# Designing a minibinder against a DUF2098 domain-containing protein

The target is a DUF2098 domain-containing protein from unclassified Methanomassiliicoccales, or possibly one domain of it.

Target sequence: MEIGDYARYKNTGTVGRVVAKQQEAGVEWIELDNSLLYNAAYLEAASESDYKASSVKDRAVGLSLEEVEEMRKELMKAERHAFATGGGGG

Starting binder sequence: SSEEERFIEKYRRLFLRAAKNNPGMRLSPKLKENARRLPELLSEEKYPKSKIVEELKGFGITEEMLEKDNPRAEAFIEVMAKLLNKIAAQQ

Modelled complex:
Amino acid sequence: MEIGDYARYKNTGTVGRVVAKQQEAGVEWIELDNSLLYNAAYLEAASESDYKASSVKDRAVGLSLEEVEEMRKELMKAERHAFATGGGGG
Amino acid sequence: SSEEERFIEKYRRLFLRAAKNNPGMRLSPKLKENARRLPELLSEEKYPKSKIVEELKGFGITEEMLEKDNPRAEAFIEVMAKLLNKIAAQQ
């Protein structure tokens, strides 16, 4: 997996663009454009279309304050069940 | 205010805990440094504590979520990583 490639974190489905790589103790760590490091074994290849299709609410990279507010609105709408604890602040 | 500081400290704990609970994911060295320097970064007045508190509350992160493993925390962590980097870049 090379810098500029697109990758998906298998655990959550987060898609990002590879911005850096590093080795630590025999493990390859991949930094995505969300500023988090991922063990390459937990990533799978993704496409630019996957990256563009990923929801703004699931992608942290490039978010403005307006985009963060839009994610907040989506979470409020989802309070019926999809919000983590079954609604409105707990 | 002390209420804002308390809420930000709970956010910091969630951030660190959620990183432990996501296999194969960790904070970059840059992000760890930004988190460690958060009090200094906020003292620069470029990104006030009240704005961070508003965004945390608007994202639907509750005190209950801070005490439990929560799948939505991963999306929140990605947003908060961006906020921390944005705040640090203003220095």

All structures and outcomes here are computed predictions, and none has been tested by experiment.

## Helix 5 and the binder's strand

The first mutant of the binder, p.Arg72Phe, is predicted to weaken binding. In the starting design, Arg72 of helix 5 rests against target Leu75. With phenylalanine there, the binder cannot be placed with confidence, so there are no new contacts to interpret. The starting design remains the parent sequence, the one from which mutants are made.

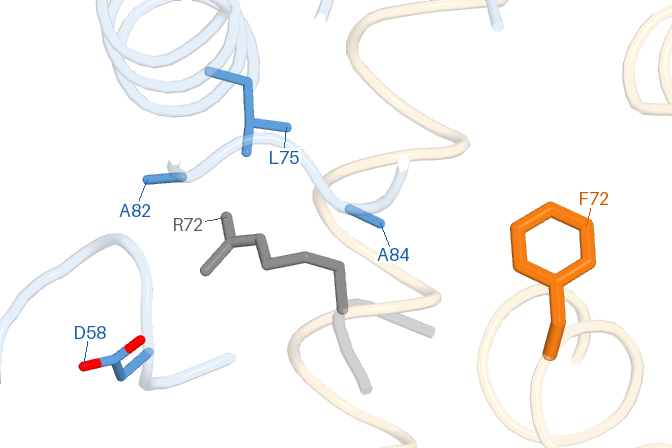
Substitution p.Arg72Phe is overlaid on the parent's pose, with the old side chain in gray, the new one in orange and target Asp58, Leu75, Ala82 and Ala84 in blue. Dashes in these pictures mark polar contacts in a single prediction; the text goes by what most predictions agree on, which may be fewer bonds.

A smaller hydrophobic replacement, p.Arg72Val, also comes out behind in the prediction, again leaving the pose uncertain. Since both nonpolar residues fare poorly, arginine's charge or flexible reach may matter, though its contact with target Leu75 does not settle the question.

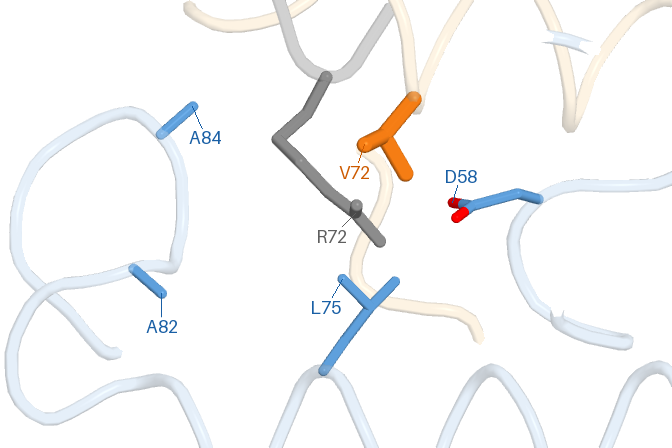
Substitution p.Arg72Val is overlaid on the parent's pose, with target Asp58, Leu75, Ala82 and Ala84.

With p.Leu27Met, in the binder's strand, the modelled interface improves greatly. Leucine only grazes target Leu36 and Leu37, and methionine adds just a light touch on target Ser35. The pose moves, however: binder Met25 trades target Leu36 for Tyr9, while binder Glu74 leaves target Thr12 to hydrogen-bond with Tyr9 and lie against Asn11. The benefit therefore seems indirect, perhaps because an unbranched side chain lets the binder settle differently. This mutant becomes the parent sequence.

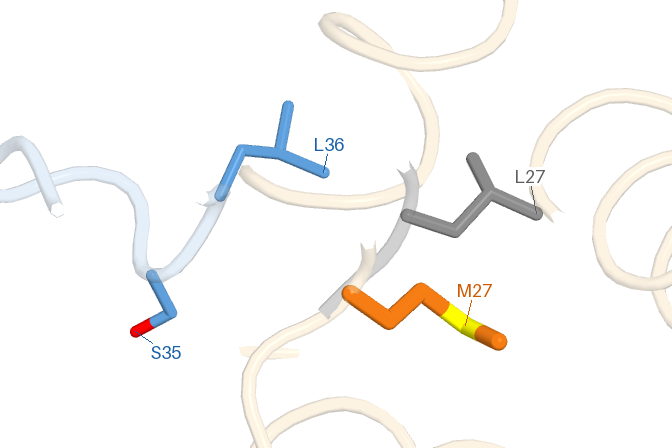
Substitution p.Leu27Met is shown beside target Ser35 and Leu36.

In helix 5, p.Ala81Ile is expected to hurt badly. Alanine nestles against target Leu36, whereas isoleucine finds no lasting partner. The binder shifts, and although its Asn22 gains hydrogen bonds to target Tyr9 and Asn11, its Ser28 loses backbone pairing with target Ser35, its Leu31 leaves target Leu36, and its Glu74 loses the bond to target Tyr9. There is probably too little room here for isoleucine.

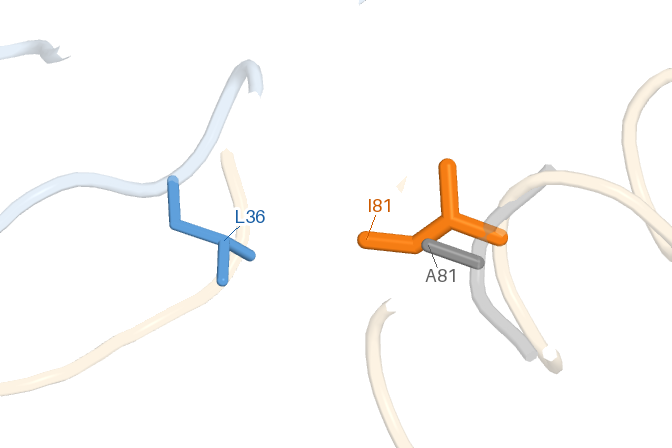
Substitution p.Ala81Ile is shown with target Leu36, the parent overlaid on the mutant's pose.

The combination p.Met25Ile + p.Met27Leu + p.Glu55Leu comes out far behind in the prediction. In the parent sequence, Met25 lies against target Tyr9 and Tyr38, while Glu55 of helix 3 has no stable partner. The mutant has no reliable pose. Undoing the gain at position 27 plausibly contributes, but the three effects cannot be separated.

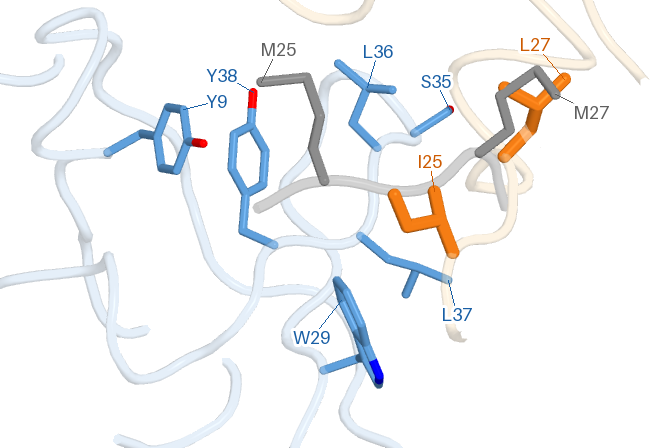
Substitutions p.Met25Ile + p.Met27Leu are overlaid on the parent's pose, with target Tyr9, Trp29 and Ser35 through Tyr38.

## The loop before the strand and the helical contacts

The mutant p.Gly24Asn + p.Glu55Lys + p.Lys82Leu is expected to be a stronger binder. In the loop, Asn24 keeps glycine's backbone hydrogen bond with target Asn39 and adds packing against target Tyr9 and Tyr42. Binder Lys55 now reaches target Val61, and Leu82 in helix 5 sits against target Asp58, which lysine only brushes. The pose adjusts, and binder Glu74 stops packing against target Asn11. Each substitution adds contact, so none can take sole credit. All three join Met27 in the parent sequence.

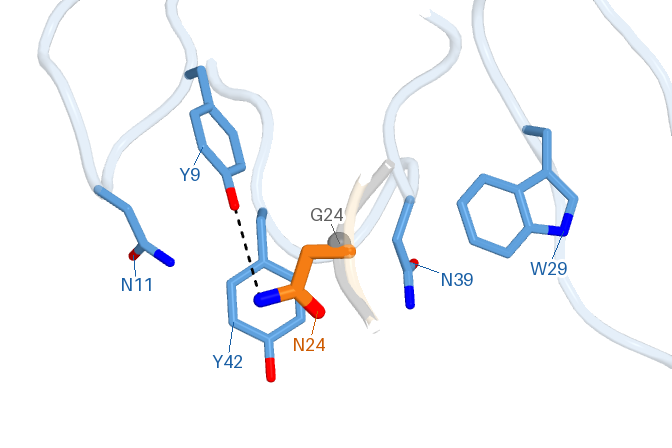
Substitution p.Gly24Asn is shown among target Tyr9, Asn11, Trp29, Asn39 and Tyr42.

With p.Leu31Met + p.Glu74Ala + p.Glu78Asp, the modelled interface deteriorates. In helix 2, Met31 keeps contact with target Ser35 but loses Leu36. In helix 5, Ala74 gives up hydrogen bonds to target Tyr9 and Asn11. Binder Asp78 preserves glutamate's bonds to target Thr12, Thr14 and Tyr38 but, being one carbon shorter, apparently cannot also pack against Leu36 and Tyr38. Binder Asn85 loses its bond to target Ser35 as well. Any of these losses could contribute.

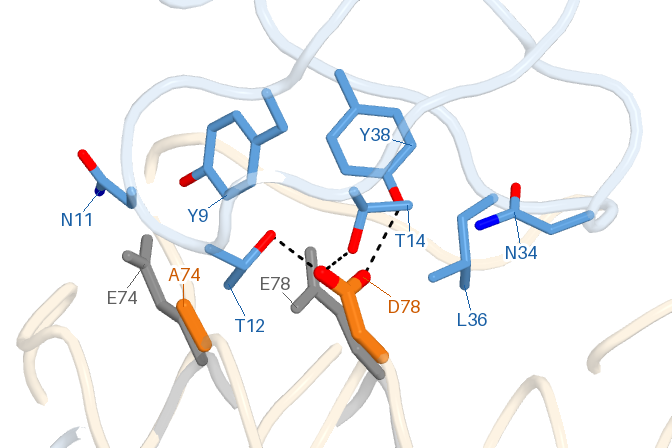
Substitutions p.Glu74Ala + p.Glu78Asp are shown in the mutant's pose, with target Tyr9, Asn11, Thr12, Thr14, Leu36 and Tyr38.

Next, p.Lys51Pro + p.Leu82Arg + p.Asn85Pro is predicted to weaken binding. In a shifted pose, binder Arg82 adds a salt bridge with target Asp58 and packing against Asn34, and binder Pro51 just reaches target Met71. However, binder Pro85 loses asparagine's hydrogen bonds to target Ser35 and the Asn34 backbone. Proline also lacks the backbone NH that helices use, so the two prolines may cost more than the salt bridge returns.

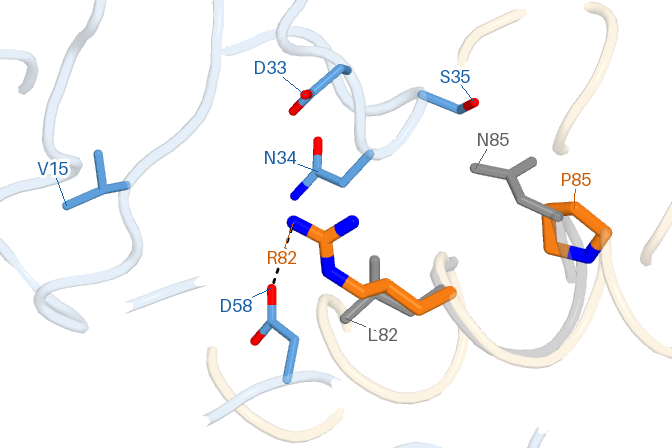
Substitutions p.Leu82Arg + p.Asn85Pro are shown with target Val15, Asp33, Asn34, Ser35 and Asp58.

The single substitution p.Lys51Val leaves the prediction essentially unchanged. Neither residue at this helix 3 position makes consistent contact with the target, which may explain the tolerance. The parent sequence keeps its lysine.

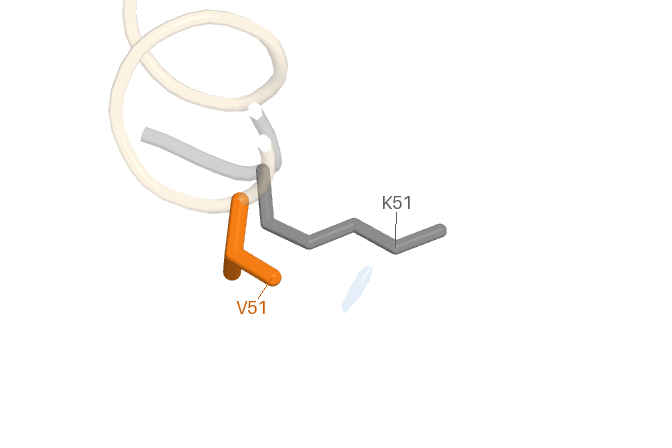
Substitution p.Lys51Val is shown in the mutant's pose, with no target residue near enough to draw.

## The middle of helix 5

The mutant p.Glu78Leu is expected to be a much weaker binder. Glutamate hydrogen-bonds with target Thr12, Thr14 and Tyr38 while packing against them and Leu36. Leucine's side chain cannot form such bonds and lies against target Asn34 instead. The binder moves, and its Glu74 loses the bond to target Asn11. This cluster of target hydroxyl groups appears to want a hydrogen-bond acceptor.

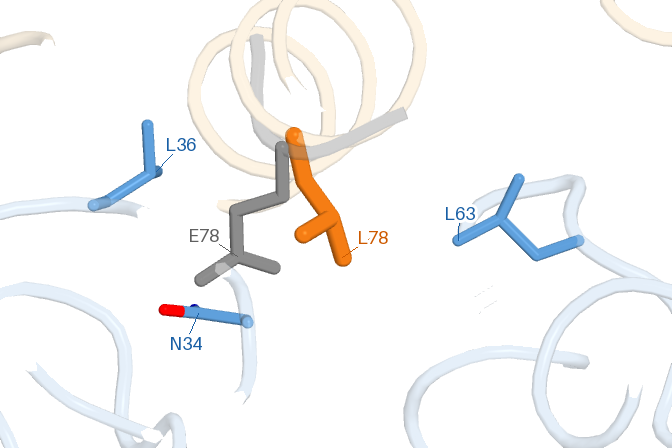
Substitution p.Glu78Leu is shown in the mutant's pose, with target Asn34, Leu36 and Leu63.

One helical turn away, p.Glu74Ala on its own comes out about level in the prediction and is not kept. Hydrogen bonds to target Tyr9 and Asn11 vanish, but the pose shifts and binder Asn24 gains a further bond and packing with target Asn39, possibly in compensation. The earlier setback involving Ala74 thus more likely reflects Met31, Asp78 or the combination. A hydrogen bond seen in a model is not necessarily a needed one.

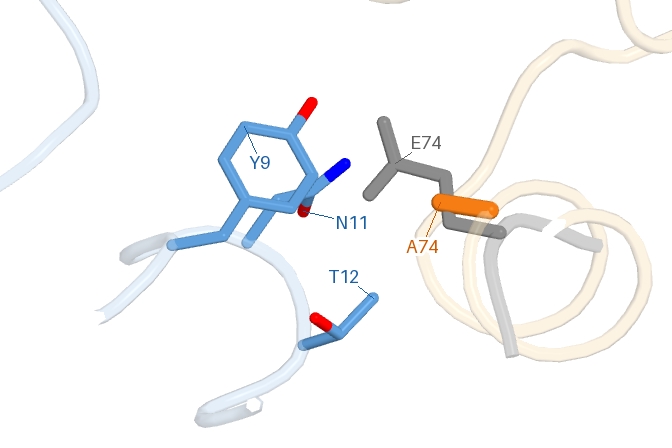
Substitution p.Glu74Ala is shown in the mutant's pose, with target Tyr9, Asn11 and Thr12.

Together, p.Ile52Pro + p.Ile77Gly + p.Leu82Met are expected to hurt. Binder Gly77 retains only a trace of isoleucine's packing against target Leu36, Met82 loses touch with target Asp58, and Pro52 gains merely a glancing contact with target Met71. As the pose changes, binder Met25 slips from target Tyr9 to Leu36. Lost packing and helices destabilized by glycine and proline are both plausible causes.

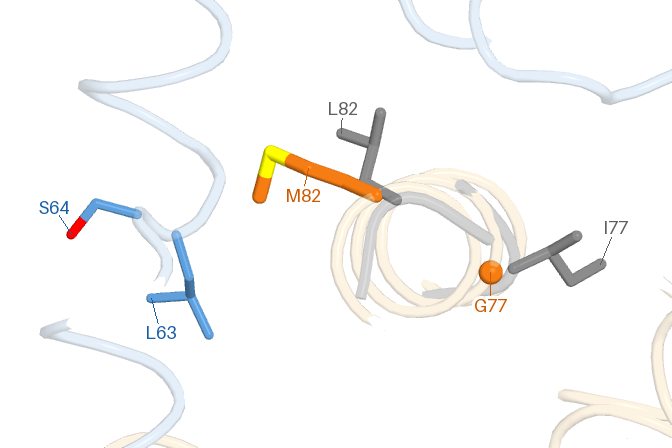
Substitutions p.Ile77Gly + p.Leu82Met are shown in the mutant's pose, with target Leu63 and Ser64.

## The central contacts and their surroundings

The modelled interface deteriorates sharply when binder position 78 loses its polar contacts, as seen above. The next mutant, p.Met27Asp + p.Glu78Asp + p.Gln90Glu, is predicted to weaken binding severely, and no dependable pose emerges. In the parent sequence, Met27 skims the target strand at Ser35 to Leu37, Glu78 engages the hydroxyl cluster, and Gln90, at the end of helix 5, brushes target Ser64. Extra negative charge may suit this acidic target poorly, but there are no contacts to confirm that.

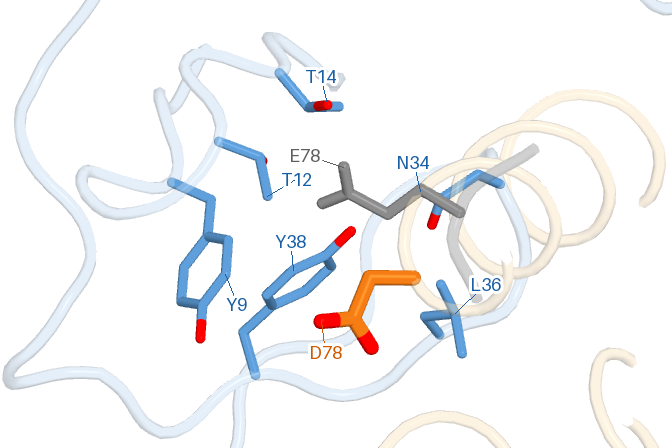
Substitution p.Glu78Asp is overlaid on the parent's pose, with target Tyr9, Thr12, Thr14, Asn34, Leu36 and Tyr38.

In a binder loop, p.Pro48Leu is expected neither to help nor to hurt. The pose moves, but leucine, like proline, has no persistent partner on the target. The parent sequence stays as it is.

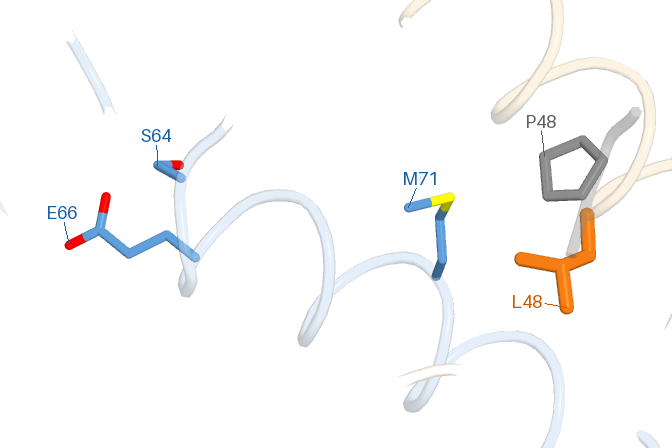
Substitution p.Pro48Leu is shown with target Ser64, Glu66 and Met71.

With p.Met27Gln + p.Glu78Ala + p.Gln90Asn, the modelled interface deteriorates sharply. Binder positions 27 and 90 still make only faint contacts, but Ala78 abandons the bonds to target Thr12, Thr14 and Tyr38. The binder repositions: its Asp69 bonds to target Tyr9 and Asn11, while its Ser28 loses a bond to target Ser35 and its Leu31 leaves target Ser35 and Leu36. This agrees with p.Glu78Leu, although losing Met27 may matter too.

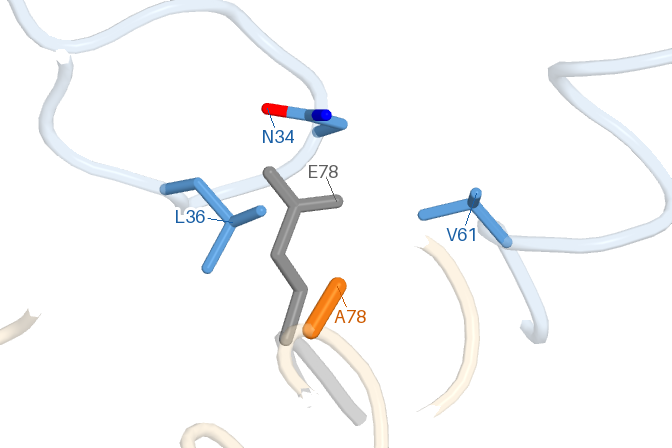
Substitution p.Glu78Ala is shown in the mutant's pose, with target Asn34, Leu36 and Val61.

The mutant p.Lys55Arg + p.Leu82Asn + p.Gln90Trp roughly ties with the parent sequence in the prediction and is not adopted. Binder Arg55 exchanges target Val61 for a salt bridge with Glu67, a bond to the Arg59 backbone and packing against Leu63. Binder Trp90 engages target Val68, Met71 and Arg72. Meanwhile, binder Asn82 scarcely reaches target Asp58, and binder Asn85 loses its bond to target Ser35. Gains and losses may cancel, or the new contacts may be worth little.

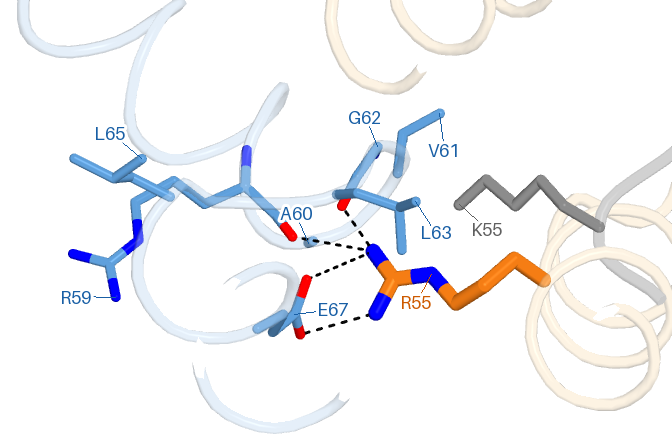
Substitution p.Lys55Arg is shown with target Arg59 through Leu63, Leu65 and Glu67.

In helix 2, p.Leu31Phe comes out far behind in the prediction. Leucine fits against target Ser35 and Leu36, whereas phenylalanine, in a displaced pose, keeps only Ser35. Methionine here also loses target Leu36, suggesting that leucine's shape matters more than hydrophobicity alone.

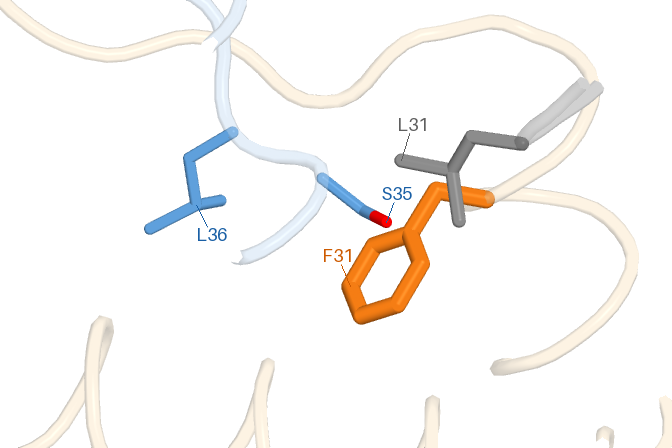
Substitution p.Leu31Phe is shown beside target Ser35 and Leu36.

## The whole interface

The best design is p.Gly24Asn + p.Leu27Met + p.Glu55Lys + p.Lys82Leu. Its interface is modelled with confidence, and it is expected to be a much stronger binder than the starting design.

Final binder sequence: SSEEERFIEKYRRLFLRAAKNNPNMRMSPKLKENARRLPELLSEEKYPKSKIVEKLKGFGITEEMLEKDNPRAEAFIEVMALLLNKIAAQQ

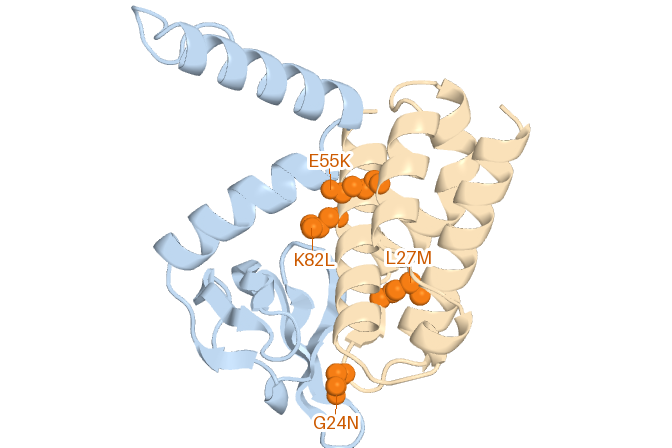
The final complex is shown with the target in pale blue, the binder in pale orange and the side chains that differ from the start as orange spheres.

The predictions favor a binder that pairs its backbone with the target's strand, through binder Asn24, Arg26 and Ser28 opposite target Asn39, Leu37 and Ser35. Along this stretch, binder Asn24 and Met25 cover target tyrosines, and binder Arg26 supplies a long, positive side chain for target Glu24 and Trp29. Methionine is strongly preferred to leucine at position 27, despite making little direct contact.

On the binder's helices, they favor glutamate at 78 for the target's hydroxyl cluster, and closely fitted nonpolar residues around target Leu36: leucine at 31, isoleucine at 77 and a small alanine at 81. Binder Asn85 adds hydrogen bonds, and Lys55, Leu82 and Lys86 add packing. Positions 24, 25, 55, 77, 82 and 85 are varied only in combinations, and 26, 28 and 86 not at all, so their preferences are less certain. Leucine at 48, valine at 51 and alanine at 74 are tolerated.

The predictions argue against extra bulk at binder positions 31 and 81, nonpolar replacements at 72 and 78 and, more tentatively, added negative charge or new prolines and glycines within the helices.